The target is the pyrroline-5-carboxylate reductase catalytic N-terminal domain-containing protein from Actinomycetes, possibly just one domain of it: MRIGILGAGVMADALGTRWAAAGHELMVAGRTAEKAHALAQKWGGHAGDFREAAAFGDVVLIAVLYQGMSATLAEIGDALRGKPVIDCNNPVEVDRFTLVTAPGRAMARDIQDATGGQVVKAFNLCHARVWEMAPPLFDGRRLAVPYCTDHPAAAAVARQLIGDVGGEPVPVGDLRHAHNLEAMAAIVISLLFGGRDPSTVFNLVDAHPPT

The starting binder is a nanobody, numbered sequentially along its chain rather than by an antibody scheme: DVQLVESGGGLVQAGGSLRVSCAASGRTSRIILMGWFRQAPGKEREFVAAIDYFTNKTYYADSVKGRFTISRDSAKNTVYLQMNSLKPEDTAVYYCAAATPKGYDKFLRNGGADYWGQGTQVTVSS

Modelled complex:
């Protein structure tokens, strides 16, 4: 399918590289035209401005940092209305590692409300370099990618795109759960910034003794 | 479809402080920027301050920077303007204003807003 990619940073590179390899047609936009052109050339895809990339996609990945969200949404106008939109953003300030959103609100919800897009929260819980592994296997299993959305059609698109990067799509509910995913990311980022070993973060242990 | 209602204006002596507030209601889901413009007698309406809904970044006109603080109630669609060290030249009708993505650049460039309140008078006496 056609994938519009808004942003030319590390997440856009990691996911776009996998999606290009899977045969999807891509158009990327970024604040730095050089970075966008370099990614497009790497993928055999297209570079454009934010409006062009948003209009191009059957699905759009929002990979800009939260600091640039309002300006990006202003530039794209109505181009996201009714489209599947994948939001991988973490609205986490780096001073206190807290969410910048209103209590109980998810940035994914705010994006959906502002744009009319069919937003899916996905790809927000691991570092972009994980998708450079081909495939990202842990104990012989594909890495779970939790996702949530209000829209069954957008869910189907997300499952395909998660599968295409070698992840295991795991539905966690409607978009109300995006706040939970963003809050988890705030804690994970805080722990990793403090130098914790990623392999020991959020380990769930079996409380039953082995027999 | 969006209603903006200001409150908290009044008369204050120079050097004093006032806090004005604006409650938004109706179809507010597309608002990404809220803030304040003001209009003094015989002058054009001018930008004062704004707060970005996604980032909480604040913007100020040079004439009020360091004296005015815009904030948002995270639980409500309400913005506040704390006006300290008030001067007689701050006397104006203060209008609450809001922008959707469409009006974002216009708002920050002192070109107006998508939605307006009715205004609240602020008078600073010497």
């Amino acid at each position: 399918m056609r994938i519009g990619i808004l942003g030319a940073g590390v997440m856009a590179d990691a996911l776009g590289t996998r999606w290009a390899a899977a045969g999807h047609e891509l158009m990327v936009a970024g604040r730095t035209a050089e970075k966008a052109h370099a990614l497009a050339q790497k993928w055999g895809g297209h570079a454009g401005d934010f409006r062009e990339a948003a209009a191009f996609g059957d699905v759009v990945l929002i990979a800009v940092l939260y600091q640039g969200m309002s300006a990006t949404l202003a530039e794209i106008g109505d181009a996201l209305r009714g489209k599947p939109v994948i939001d991988c953003n973490n609205p986490v300030e780096v001073d206190r590692f807290t969410l910048v959103t209103a209590p109980g609100r998810a940035m994914a919800r705010d994006i959906q409300d502002a744009t009319g897009g069919q937003v899916v929260k996905a790809f927000n819980l691991c570092h972009a370099r994980v998708w450079e592994m081909a495939p990202p296997l842990f104990d012989g299993r594909r890495l779970a990618v939790p996702y949530c959305t209000d829209h069954p059609a957008a869910a189907a698109v997300a499952r395909q795109l998660i599968g295409d990067v070698g992840g295991e799509p795991v539905p966690v509910g409607d978009l109300r759960h995006a706040h939970n995913l963003e809050a988890m990311a705030a804690i994970v980022i805080s722990l990793l910034f403090g130098g914790r070993d990623p392999s020991t973060v959020f380990n769930l242990v079996d409380a039953h003794p082995p027999t | 479809d969006v209603q903006l209602v200001e409150s908290g204006g009044g008369l204050v002596q120079a050097g004093g402080s006032l806090r004005v507030s604006c409650a938004a209601s109706g179809r507010t889901s597309r608002i990404i920027l809220m803030g304040w413009f003001r209009q003094a007698p015989g002058k054009e309406r001018e930008f004062v301050a704004a707060i970005d809904y996604f980032t909480n970044k604040t913007y100020y006109a040079d004439s009020v920077k360091g004296r005015f603080t815009i904030s948002r109630d995270s639980a409500k669609n309400t913005v506040y303007l704390q006006m300290n060290s008030l001067k007689p030249e701050d006397t104006a009708v203060y209008y609450c204003a809001a922008a959707t993505p469409k009006g974002y650049d216009k708002f920050l460039r002192n070109g107006g807003a998508d939605y307006w309140g009715q205004g609240t008078q602020v008078t600073v006496s010497s």

The site on the target is largely helical. It includes Met69, Ser70, Ala71, Leu73 and Ala74 in one stretch and Met107, Asp110, Asp113 and Ala114 in another, while loops supply Tyr66, Gln67, Gly77, Arg81, Val100 and Ala102. All three of the binder's CDR loops reach it, as does framework Ser74. Every structure here is a computational prediction, and every outcome is a calculation on its interface, not a measurement. Each mutant is built from and compared with the current lead, initially the starting binder.

Q: What does Phe54→Glu do in the binder's CDR2?

A: It brings a large predicted loss. Phe54 lies against target Met69, Ser70, Leu73, Met107, Asp110 and Ile111, whereas the mutant cannot be placed reliably. A carboxylate probably suits neither this mostly hydrophobic patch nor its acidic Asp110.

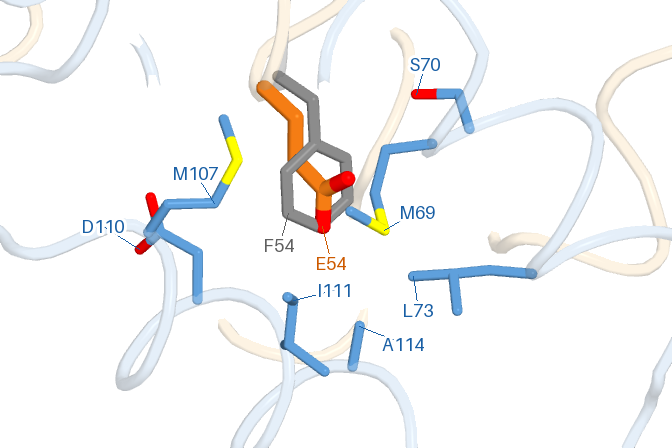
Phe54→Glu laid onto the earlier design's pose, with the old side chain gray, the new one orange, and target residues including Met69, Leu73 and Asp110 blue. These views use one predicted model apiece and draw its polar contacts as dashes; some don't hold up in repeat predictions, and the text doesn't count them.

Q: How does Pro101→Val fare in CDR3?

A: Computed binding goes up, and this mutant becomes the current lead. Both side chains rest on target Leu73, and binder Ile32 loses touch with target Ser70, so the contacts alone do not explain the gain. Branched valine may fit the leucine better, or removing proline may relax the loop.

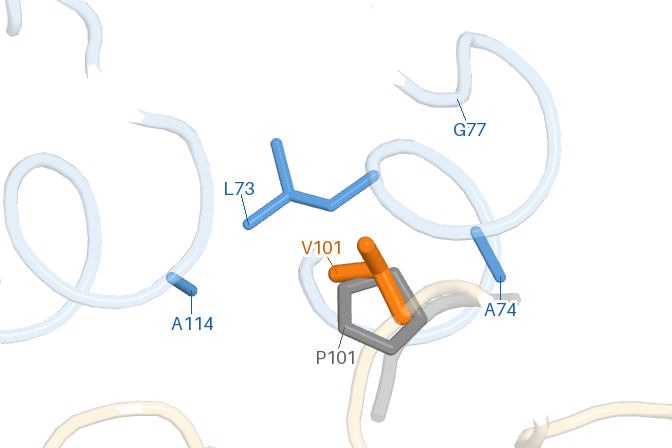
Pro101→Val with target Leu73, Ala74, Gly77 and Ala114.

Q: What follows from Asn110→Gly, also in CDR3?

A: It is predicted to be harmless, but offers no gain and is not kept. Neither residue touches the target consistently, so the amide appears dispensable.

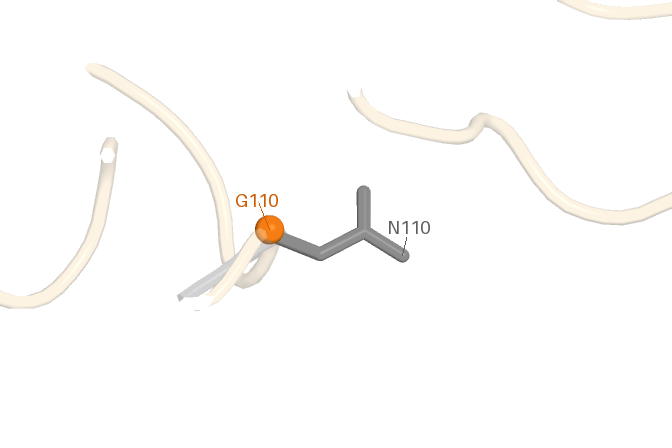
Asn110→Gly, with no target residue near enough to draw.

Q: What about the CDR3 pair Asp105→Asn/Gly111→Leu?

A: The pair gives a predicted gain, and both replacements enter the current lead. Neither original residue has a lasting contact. Asn105 now grazes target Ala74, while Leu111 makes no steady contact. Removing a charge or stiffening the loop could help, but the two effects cannot be separated.

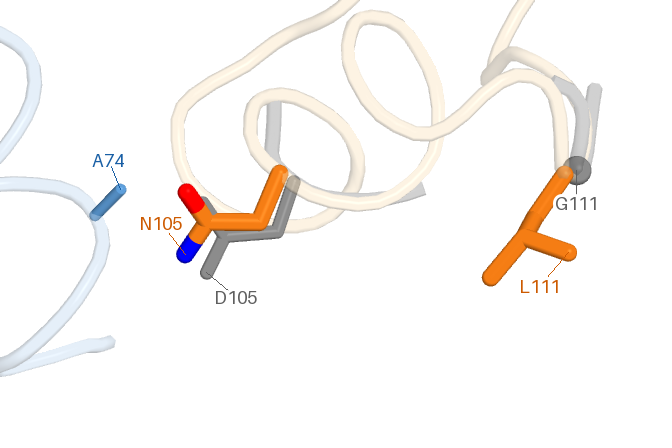
Asp105→Asn/Gly111→Leu with target Ala74.

Q: How does Thr55→Val affect the binder's CDR2?

A: Computed binding goes down. Thr55 sits against target Tyr66 and Gln67, and valine retains only Tyr66. The neighboring binder Asn56 also loses its hydrogen bond to the backbone of target Val100. Since valine nearly matches threonine in shape, the hydroxyl may help position this loop.

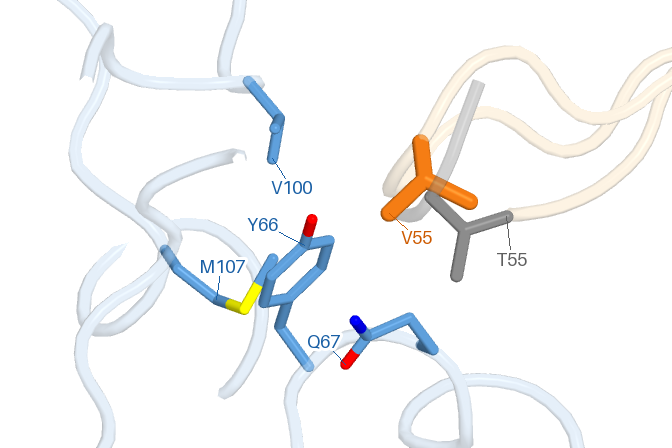
Thr55→Val with target Tyr66, Gln67, Val100 and Met107.

Q: And Thr55→Met?

A: This is predicted to be harmful. Flexible methionine keeps both target Tyr66 and Gln67, but the Asn56 hydrogen bond disappears again, along with a contact that binder Phe54 makes to target Ala114 in the current lead. Preserving a residue's own partners seems insufficient when its neighbors are disturbed.

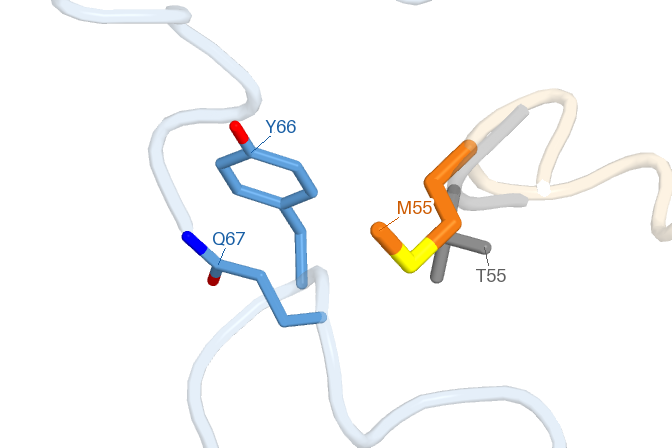
Thr55→Met with target Tyr66 and Gln67.

Q: What is the effect of Val101→Tyr in CDR3?

A: The result is a large predicted loss. Valine leans on target Leu73, whereas tyrosine lies against Gly77 and Asp78 instead. The ring is probably too large for valine's spot and gives up that hydrophobic contact.

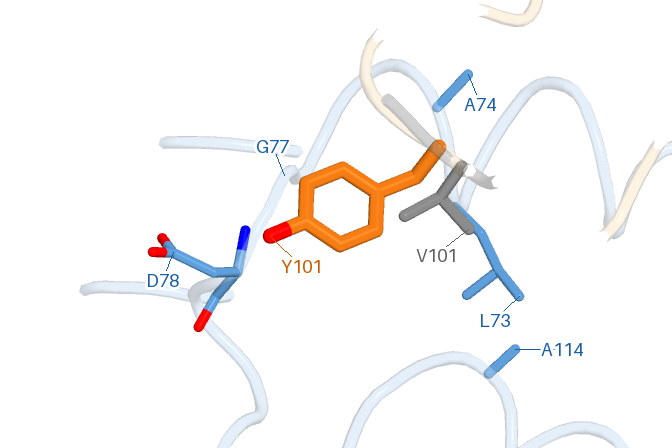
Val101→Tyr with target Leu73, Gly77 and Asp78.

Q: What happens with Arg30→Asn/Tyr104→Thr, in CDR1 and CDR3?

A: Computed binding goes down sharply. Binder Arg30, which initially forms a salt bridge with target Asp78, by now only sits near the like charge of target Arg81. Binder Tyr104 covers target Ser70 and Ala74. The mutant yields no dependable pose. Losing the broad aromatic surface is a plausible cause, though neither replacement is tested alone.

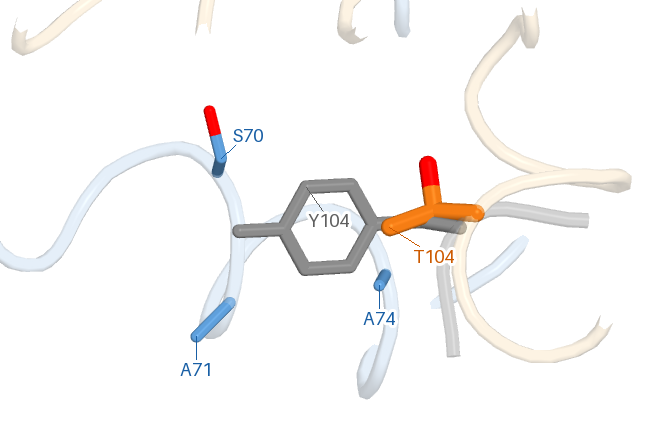
Tyr104→Thr with target Ser70, Ala71 and Ala74.

Q: How does Thr55→Phe compare with the current lead?

A: It is predicted to be very harmful. Like threonine, the ring touches target Tyr66 and Gln67. Binder Val101 even adds contacts with target Ala74 and Gly77, and binder Asp52 packs against target Ser70. Yet Phe54 loses target Ala114, and Asn56 loses its hydrogen bond. All three nonpolar replacements of Thr55 break that bond, suggesting that a small polar residue supports the loop's geometry.

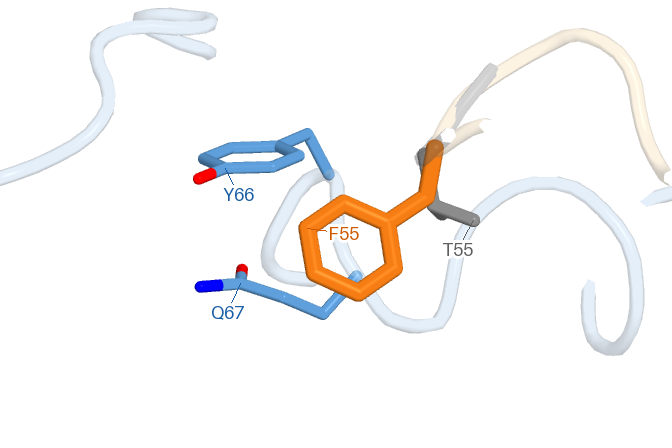
Thr55→Phe with target Tyr66 and Gln67.

Q: What does Phe54→Leu do in CDR2?

A: It gives a predicted gain and joins the current lead. Of the broad target patch under phenylalanine, leucine touches only Met69 and Asp110, and binder Thr55 lets go of target Tyr66. The shrinking footprint does not account for the gain, though a smaller hydrophobic side chain may settle between the helices with less strain.

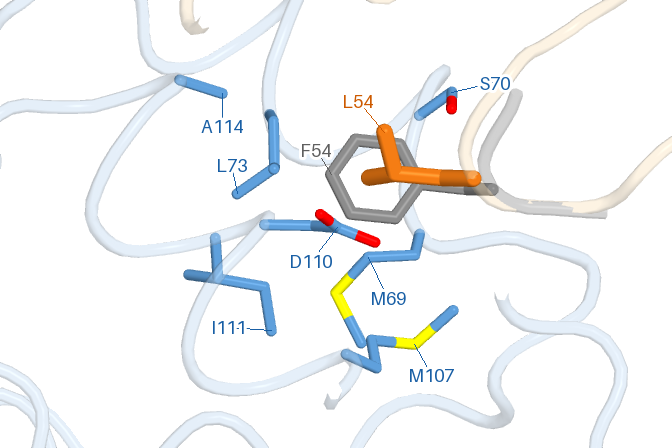
Phe54→Leu with target Met69, Leu73, Met107 and Asp110.

Q: What comes of Ser29→Gly/Leu54→Pro, in CDR1 and CDR2?

A: A large predicted loss follows. Binder Ser29 rests on target Asp113, and Leu54 on target Met69 and Asp110, but the mutant has no convincing placement. Glycine removes a side chain, and proline restricts the backbone and lacks its amide hydrogen. Either could be responsible.

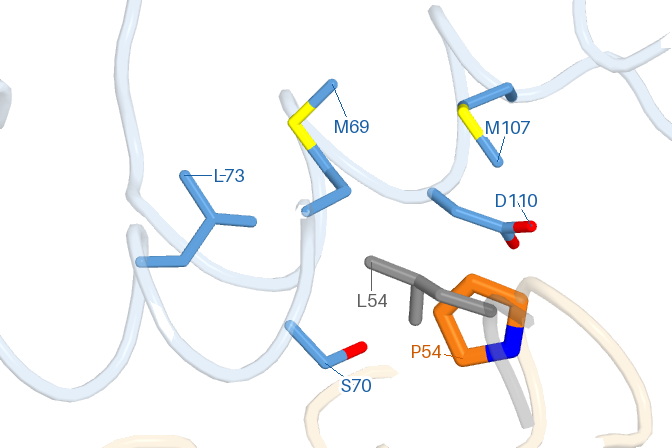
Leu54→Pro with target Met69, Leu73, Met107 and Asp110.

Q: And Leu54→Tyr on its own?

A: Computed binding goes down steeply. Leucine's fit against target Met69 and Asp110 gives way to an uncertain pose. Because phenylalanine is accommodated here, the ring alone is unlikely to be the problem. The added hydroxyl may lack room or a hydrogen-bonding partner.

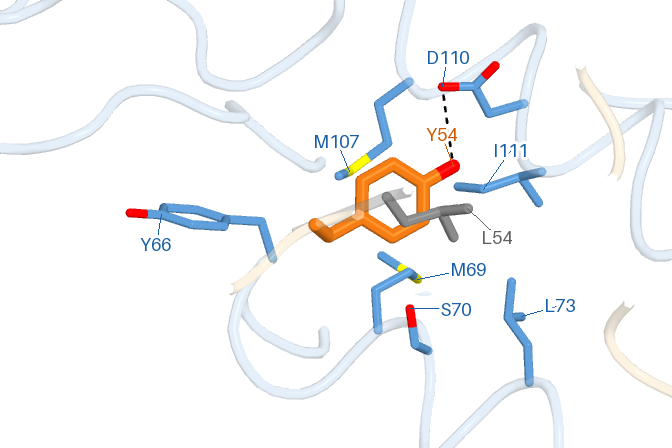
Leu54→Tyr with target Tyr66, Met69, Met107 and Asp110.

Q: How does Arg30→Asp/Leu54→Ile fare?

A: Together they are predicted to be harmless, and the current lead stays. Binder Asp30 sheds the like-charge pairing with target Arg81 and only brushes target Asp113 and Ala114. Ile54 keeps target Met69 and trades Asp110 for Met107. Arginine thus seems unnecessary at position 30, although opposing effects could cancel.

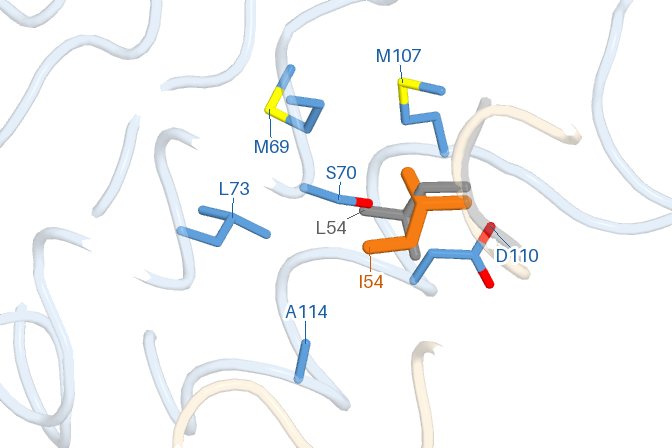
Leu54→Ile with target Met69, Met107 and Asp110.

Q: What does Asp52→Gly do in CDR2?

A: It causes a large predicted loss. Binder Asp52 hydrogen-bonds to target Ser70, and with glycine no trustworthy pose emerges. That bond probably anchors the loop, though glycine's flexibility may add to the damage.

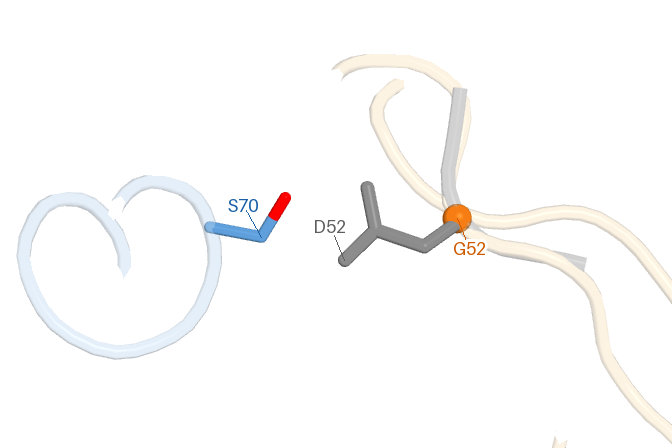
Asp52→Gly with target Ser70.

Q: What about Val101→Asp in CDR3?

A: This is predicted to be strongly harmful. The contact with target Leu73 is lost, and the new carboxylate lies near target Asp78, which likely repels it. Binder Tyr104 regains its starting contact with target Ala71, but that does not compensate.

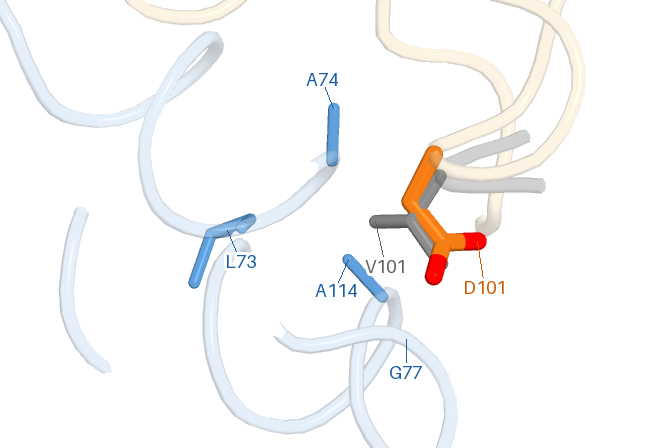
Val101→Asp with target Leu73, Ala74, Gly77 and Ala114.

Q: What is the effect of Leu54→Ile/Val101→Ile?

A: Computed binding is essentially unchanged, and the pair is not kept. Binder Ile54 again touches target Met69 and exchanges Asp110 for Met107, while Ile101 holds target Leu73 and extends to Gly77. Both positions remain branched and aliphatic, which may be why the pair is tolerated.

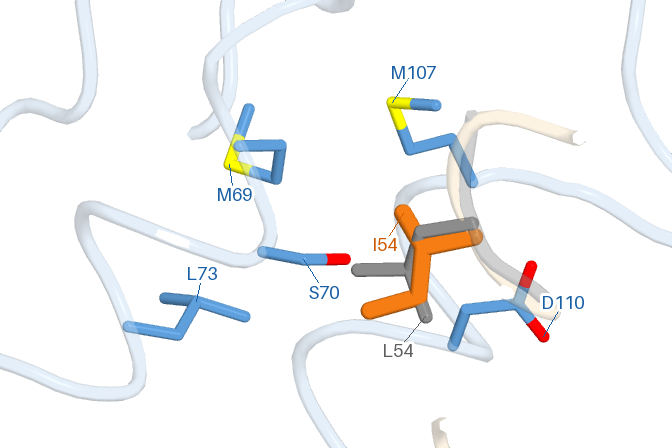
Leu54→Ile with target Met69, Leu73, Met107 and Asp110.

The best design overall carries Phe54→Leu/Pro101→Val/Asp105→Asn/Gly111→Leu. It shows a large predicted gain over the starting binder, and its interface is modelled with confidence: DVQLVESGGGLVQAGGSLRVSCAASGRTSRIILMGWFRQAPGKEREFVAAIDYLTNKTYYADSVKGRFTISRDSAKNTVYLQMNSLKPEDTAVYYCAAATVKGYNKFLRNLGADYWGQGTQVTVSS

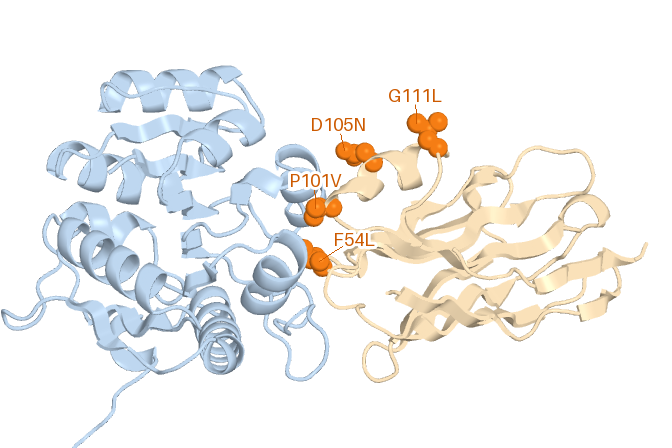
The whole final complex, with the target pale blue, the binder pale orange, and side chains that differ from the start as orange spheres.

For this target, the predictions favor medium-sized aliphatic side chains at two binder positions: leucine at 54, against target Met69, and valine at 101, against target Leu73. Isoleucine appears acceptable at both, though it is seen only in double mutants. They also favor a polar CDR2 around Leu54, with Asp52 bonded to target Ser70 and Thr55 beside target Gln67, where it seems to preserve the bond from Asn56 to the target's Val100 backbone.

On evidence from paired replacements only, it is prudent to keep binder Tyr104 over target Ser70 and Ala74, Ser29 against target Asp113, and Asn105 and Leu111 together. Binder positions 30 and 110 look more permissive. The predictions disfavor acidic residues or tyrosine at 54 and 101, nonpolar residues at 55, glycine at 52, and possibly proline at 54. Additional contacts do not by themselves mean better computed binding at this site.